The target is Immunity protein 8 of a polymorphic toxin system, from the Bacteroidota/Chlorobiota group.

Target sequence: MKKPELKYLISTELDEGELPENPDNCSVFIEANIGLEAEEGSDIFSFHVVTPSFLENDDKPRWGRGYLIIDYFSWELVEKSIQKLLRHCNGKNWDEISTQLSKELHWEFDNYKENEG

Starting minibinder sequence: SQIARFLEYFAQRLKNFIAPHGPNEEAERLIRFADESRGDPEAQLRLIRLVEDFVRRNYPPGSRNQESILRAVALAERLVLRERERRRREGLQ

Here is the predicted structure of the unmutated complex.
């Protein structure tokens, strides 16, 4: 069985070590670069880190995929949450692993895969 | 450093562009340039502008991936300009 590995996280909304203005009431876009353990290469999976207070103030209906709900934003908690997800996504190959990850996260090739189909 | 993370991000985005679309000389040159630009703010600024131009031409306007990369371009440029100014001020001491 092959294992996924988090290569790095970035946010296109935050500088290094920066927290959102209100860490207990926020929605932050995150991109996780995930590939196979001990192999080069990664695909990009995206999601929003949101707090319950943000969701309470936003009355728009939404589907749940692509959200990590935590009480307050911290880079440590976000990384720990992704690592926990990765521990449950082992597979024979990248296709199996990326399919499992796509159930929780937005895979960068969602559009391409759907159109290829 | 954060600048290094953005350079790695751009290189990875370009590699991932090549996979479904096939070999692309411009993308391959930019991947190499990202590696070669490490530690050199002027080269990094040139790279960032070239990545922006490539992304605007090759990704559907308004697509999620285009917008994500363009946001990263803006942040990376700000970080590189800040680093260049920091080096200039330290050189004056």
């Amino acid at each position: 069985m092959k294992k996924p590995e988090l290569k790095y996280l970035i946010s296109t909304e935050l500088d290094e070590g920066e927290l959102p203005e209100n860490p207990d009431n926020c929605s932050v876009f995150i991109e996780a670069n995930i590939g196979l353990e001990a192999e080069e290469g990664s695909d990009i999976f995206s999601f929003h880190v949101v707090t319950p207070s943000f969701l309470e103030n936003d009355d728009k209906p939404r589907w749940g995929r692509g959200y990590l709900i935590i009480d307050y934003f911290s880079w440590e908690l976000v990384e720990k949450s992704i690592q926990k997800l990765l521990r449950h996504c082992n597979g024979k190959n990248w296709d199996e692993i990326s399919t499992q990850l796509s159930k929780e996260l937005h895979w960068e090739f969602d559009n391409y895969k759907e159109n290829e189909g | 450093s954060q600048i290094a993370r953005f350079l790695e991000y751009f290189a990875q985005r370009l590699k991932n562009f090549i996979a479904p679309h096939g070999p692309n000389e411009e993308a391959e040159r930019l991947i190499r340039f990202a590696d070669e630009s490490r530690g050199d703010p002027e080269a990094q600024l040139r790279l960032i502008r070239l990545v922006e131009d490539f992304v605007r031409r090759n990704y559907p306007p308004g697509s999620r991936n285009q917008e994500s990369i363009l946001r990263a371009v803006a942040l990376a440029e700000r970080l590189v300009l800040r680093e260049r100014e920091r080096r200039r001020r330290e050189g004056l001491q």

Every structure and binding effect described here is a computational prediction rather than a measurement.

## Mutant E8L

Would swapping the starting binder for the E8L mutant improve binding? Yes, an improvement is predicted, and E8L becomes the working design. In helix 1, leucine keeps the glutamate's backbone hydrogen bond and packing with target Y8, while a few contacts shift elsewhere. A nonpolar side chain may suit that aromatic ring better, and it removes a negative charge near an acidic target.

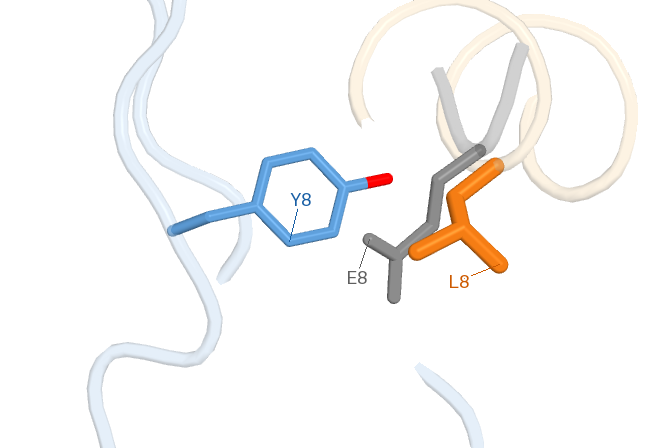
E8L beside target Y8, with the old side chain gray, the new one orange and target residues blue. Here and below, any dashes link polar atoms that lie close in one sampled model; the description keeps to bonds found in a majority of the models.

## Mutant N16K

Is N16K worth synthesizing for tighter binding? No, it is predicted to bind far worse. The binder's N16 hydrogen-bonds to target E108 and the backbone of S42, and packs against E108 and F109. With lysine, no reliable complex emerges. The short amide probably fits this spot in a way a long, charged chain cannot.

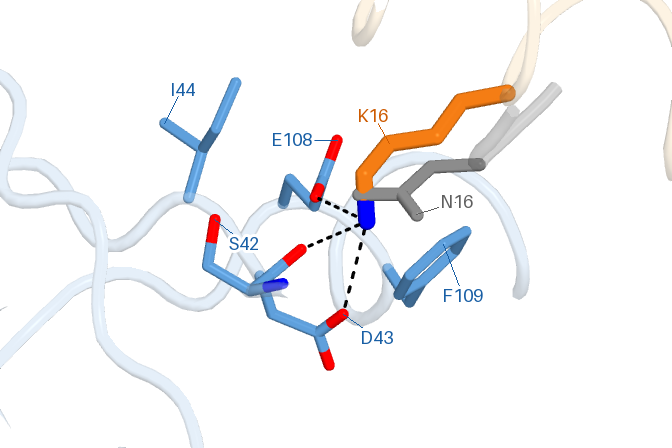
N16K with target S42, D43, I44, E108 and F109.

## Mutant R5K

How does R5K stack up against the working design? Roughly level in predicted binding, so R5 stays. Arginine lies against target Y8 and I10, while lysine keeps only I10. Binder Y9 picks up packing on target Y8, and binder R71 on F29. These gains and the preserved positive charge may offset the loss.

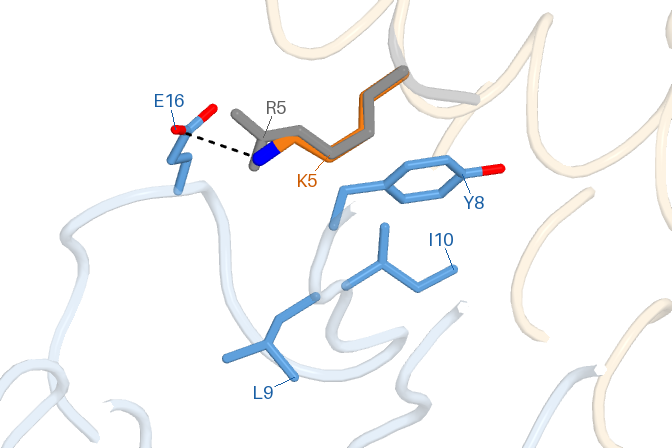
R5K with target Y8, L9, I10 and E16.

## Mutant N65D

Say we engineer N65D into the binder: gain, loss or no real change? A large predicted loss. N65, in helix 4, hydrogen-bonds to the backbone of target E108, which aspartate hardly reaches. Aspartate lacks the amide's hydrogen-bond donor, and its charge may also repel the glutamate.

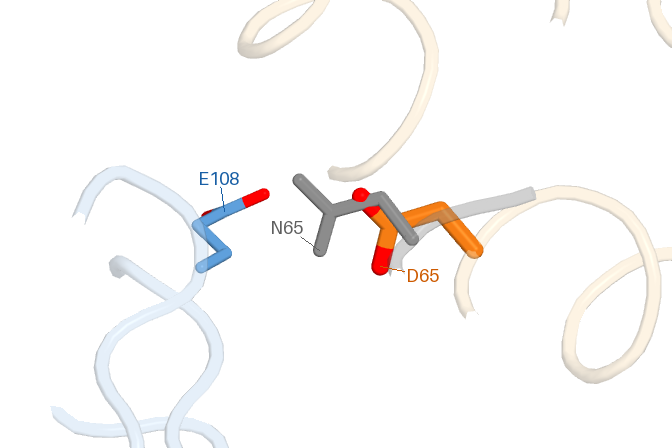
N65D beside target E108.

## Mutant R5Q

What is the binding outcome of R5Q? A steep predicted reduction. Where arginine rests on target Y8 and I10, glutamine leaves the binder without a dependable placement. Since lysine is tolerated, this position seems to need a long, positive side chain.

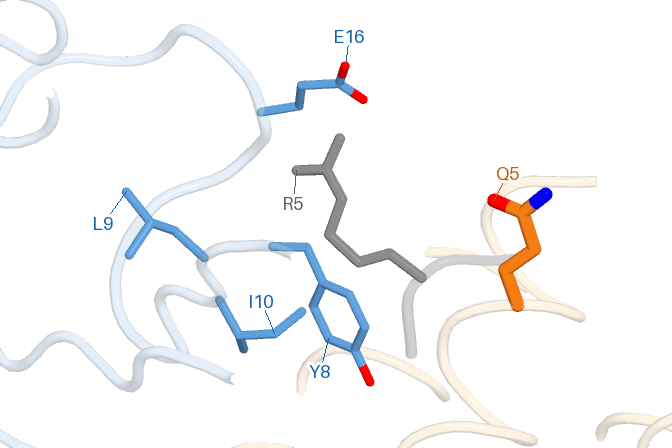
R5Q laid onto the working design's pose, with target Y8, L9, I10 and E16.

## Mutant F17R

Is F17R likely to strengthen binding? No, it is predicted to weaken it greatly. Binder F17 has no consistent contact with the target, yet arginine here leaves the docking uncertain. Contacts do not explain this. The ring may instead support the binder's own fold.

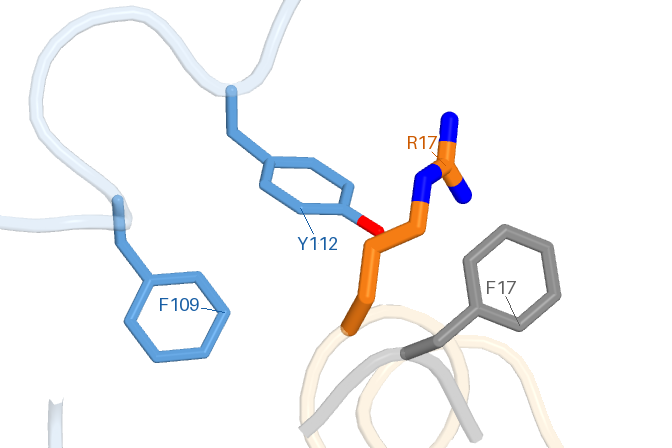
F17R laid onto the working design's pose, with target F109 and Y112.

## Mutant R71M

Would trading the working design for R71M improve binding? No, a major setback is predicted. Both side chains pack against target T12 from helix 4, so the contacts offer no explanation. One possibility is that the positive charge helps near the target's acidic loop, which carries E13, D15 and E16.

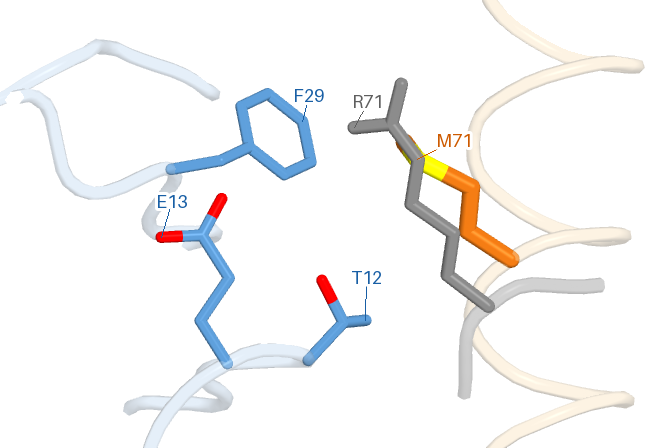
R71M with target T12, E13 and F29.

## Mutant N65S

Is N65S worth making for a tighter binder? No, its predicted binding is much poorer. Serine loses the hydrogen bond to the backbone of target E108, and binder R13 stops packing on that residue, as in N65D. Serine is neutral, so repulsion cannot explain both results. The asparagine's donor, at the right reach, is the likelier requirement.

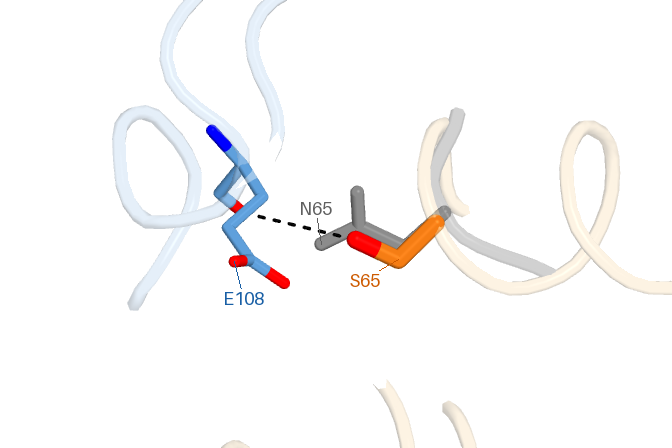
N65S beside target E108.

## Mutant R13Q

How does R13Q compare with the working design? Far behind it in predicted binding. Binder R13 forms salt bridges with target E31 and E108 and packs against I44 and E108. Neutral glutamine cannot form such bridges, and the binder docks differently, with Q13 only grazing target E40 and G41.

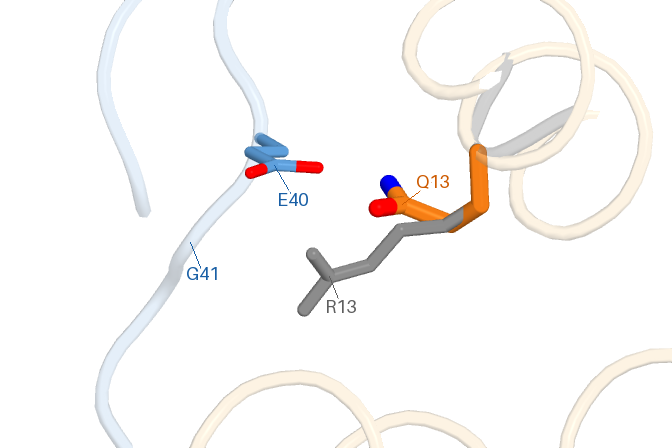
R13Q with target E40 and G41, the old binder laid onto the new pose.

## Mutant F6R

If we introduce F6R, does binding gain, lose or hold? It loses heavily in the prediction. Binder F6 sits against target I10, a pairing of two hydrophobic side chains. Arginine yields no convincing complex, probably because a charged group suits that patch poorly.

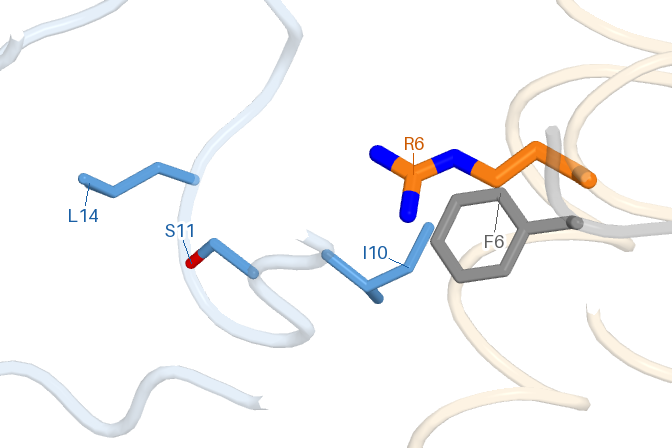
F6R laid onto the working design's pose, with target I10, S11 and L14.

## Mutant F6H

What does F6H do to binding? A reduction is predicted, though a milder one than for F6R. Histidine still packs on target I10, while packing on target E108 passes from binder R13 to N65. A smaller, more polar ring may replace phenylalanine only in part.

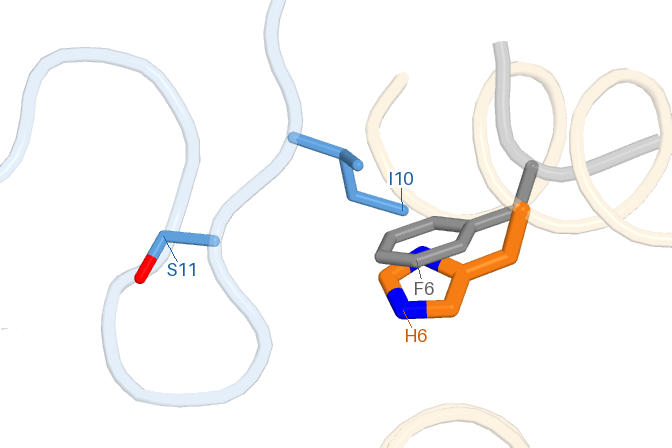
F6H with target I10 and S11.

## Mutant Y9K

Is Y9K likely to tighten binding? No, it is expected to weaken it sharply. Binder Y9 packs against target I10, E31 and I44, hydrogen-bonds to E31 and makes a backbone hydrogen bond with Y8. With lysine, the model finds no trustworthy arrangement. Lysine could pair with E31, but presumably cannot cover two isoleucines as the ring does.

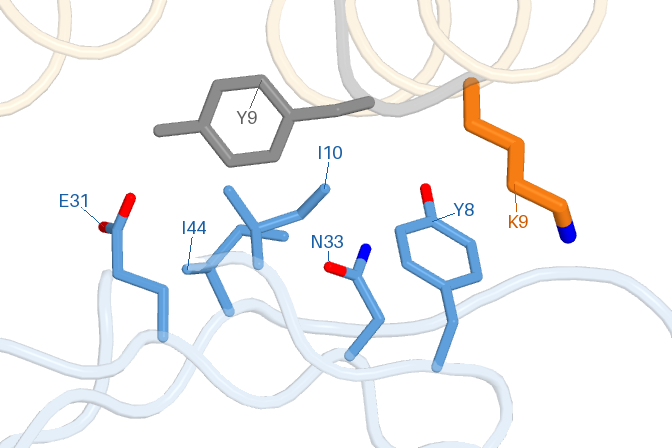
Y9K laid onto the working design's pose, with target Y8, I10, E31, N33 and I44.

## Mutant R13E

Would switching to R13E give us a better binder? No, the prediction is a severe setback. The salt bridges to target E31 and E108 vanish and the binder shifts, with the new glutamate just brushing target K7, E39, E40 and G41. A negative charge between two glutamates is probably repelled.

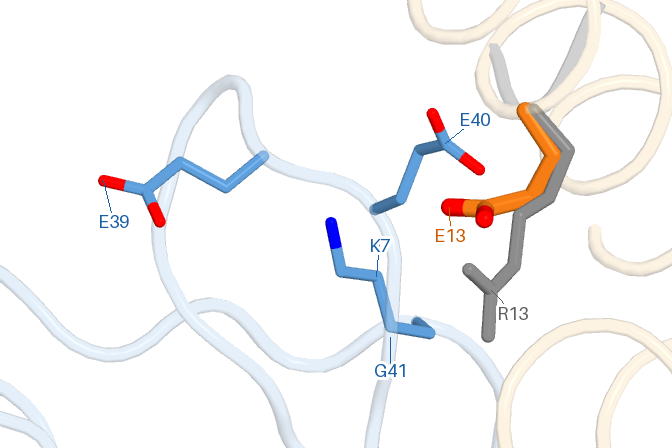
R13E with target K7, E39, E40 and G41, the old binder laid onto the new pose.

## Mutant S68Q

Is S68Q worth synthesizing for tighter binding? Yes, the prediction says so, and E8L/S68Q becomes the working design. In helix 4, serine packs only on target F29. Glutamine keeps that contact, adds packing on E31 and hydrogen-bonds to S46. Its extra length appears to carry a polar group across to the target's strands.

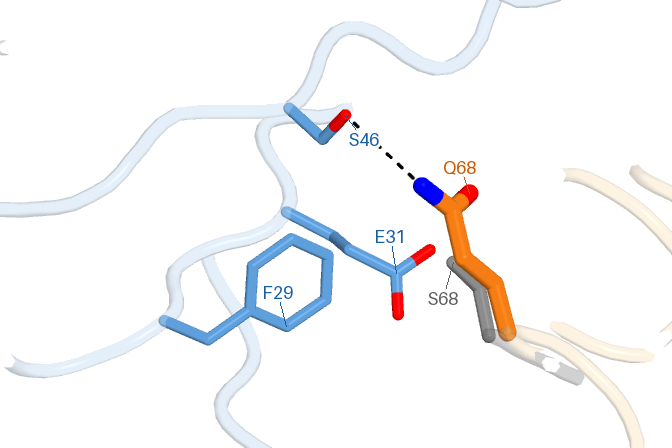
S68Q with target F29, E31 and S46.

## Mutant F6Y

Where does F6Y stand against the working design? Far behind on predicted binding. Tyrosine keeps the packing on target I10 and even adds a hydrogen bond to the backbone of S11, so the contacts do not account for the drop. Like arginine and histidine, it is more polar than phenylalanine, and shielding a polar group from water may cost more than the bond repays.

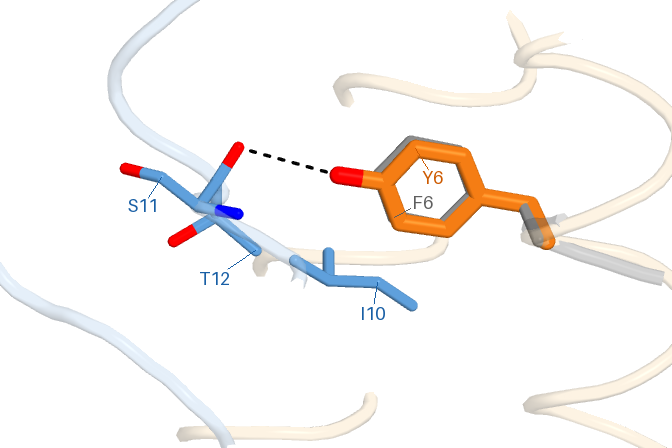
F6Y with target I10, S11 and T12.

## Mutant R13F

Say we build in R13F: gain, loss or no real change? A heavy computed loss. Phenylalanine might cover target I44, but it cannot form salt bridges with E31 and E108, and no well-defined complex results. Neutral, acidic and aromatic replacements all fare badly, which points to a need for positive charge.

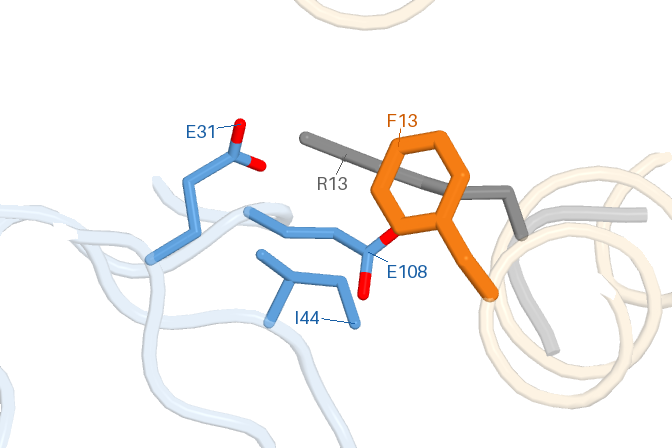
R13F laid onto the working design's pose, with target E31, I44 and E108.

## Mutant H21F

What is the effect of H21F on binding? A large predicted reduction. Binder H21 rests against target Y112, yet phenylalanine leaves the binder's position unresolved. That contact alone gives no reason, though histidine's smaller size or polarity may matter.

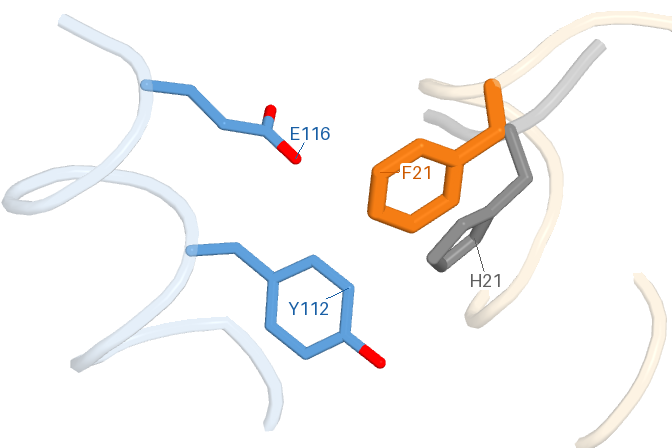
H21F laid onto the working design's pose, with target Y112 and E116.

## Mutant Q2E

Is Q2E likely to strengthen binding? No, it is predicted to weaken it severely. Binder Q2 packs against target D15 and E16 and hydrogen-bonds to the backbone of E16. Glutamate gives no credible docking. It has nearly the same shape, but lacks the amide donor and probably repels both acidic neighbors.

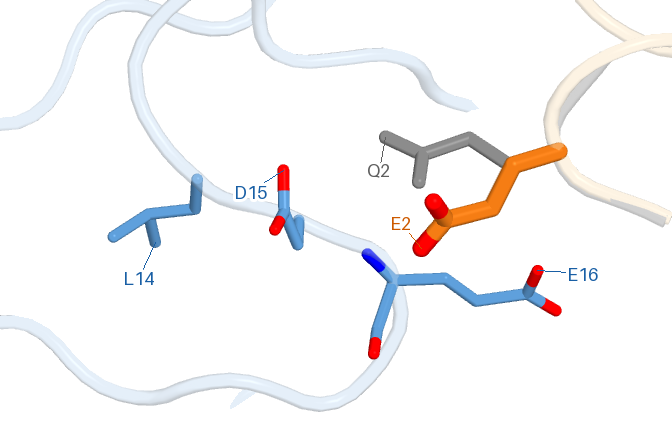
Q2E laid onto the working design's pose, with target L14, D15 and E16.

## Mutant L75F

Would replacing the working design with L75F improve binding? Yes, an improvement is predicted, and the mutation is kept. From helix 4, leucine touches only target T12, whereas phenylalanine spans T12, E13 and L14. Binder F6 also gains packing on T12, and R71 on F29. The broader ring seems to fill the space along this loop better.

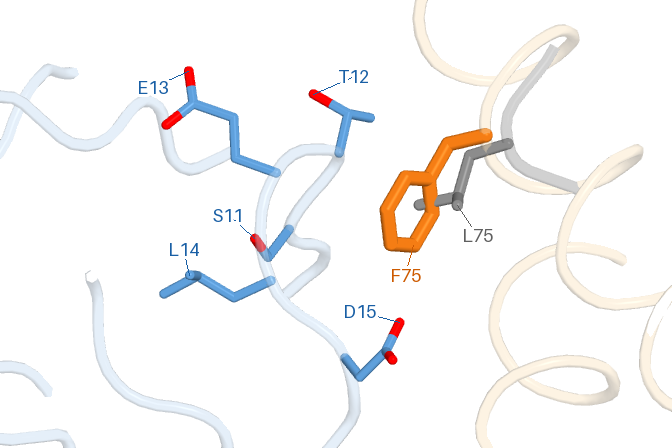
L75F with target S11, T12, E13, L14 and D15.

## What the target wants

The best design is E8L/S68Q/L75F, predicted to bind far better than the start and with a confidently modelled interface.

Final sequence: SQIARFLLYFAQRLKNFIAPHGPNEEAERLIRFADESRGDPEAQLRLIRLVEDFVRRNYPPGSRNQEQILRAVAFAERLVLRERERRRREGLQ

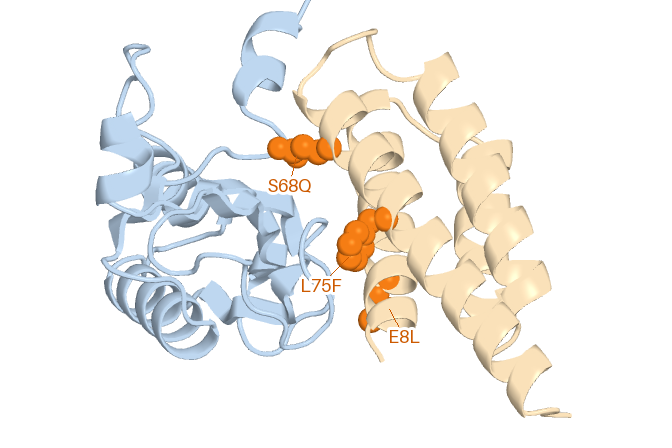
The whole final complex, with the target pale blue, the binder pale orange and the side chains that differ from the start as orange spheres.

The predictions favor a binder whose helix 1 combines hydrophobic packing with well-placed positive charge. F6 covers target I10, Y9 covers I10 and I44, and L8 lies against target Y8. R13 bridges target E31 and E108, and position 5 accepts arginine or lysine.

They also favor amides of the right length: Q2 at the target's E16 backbone, N16 between S42 and E108, N65 at the E108 backbone and Q68 reaching S46. Along the target's T12 to L14 loop, helix 4 does best with R71 and the broad ring of F75.

The changes to avoid are acids at binder positions 2, 13 and 65, loss of positive charge at 5, 13 or 71, and polar replacements for F6. Positive charge is no general remedy on this acidic surface, since F6R, Y9K, N16K and F17R all lower predicted binding sharply. F17 and H21 are best retained, although their contacts do not show why.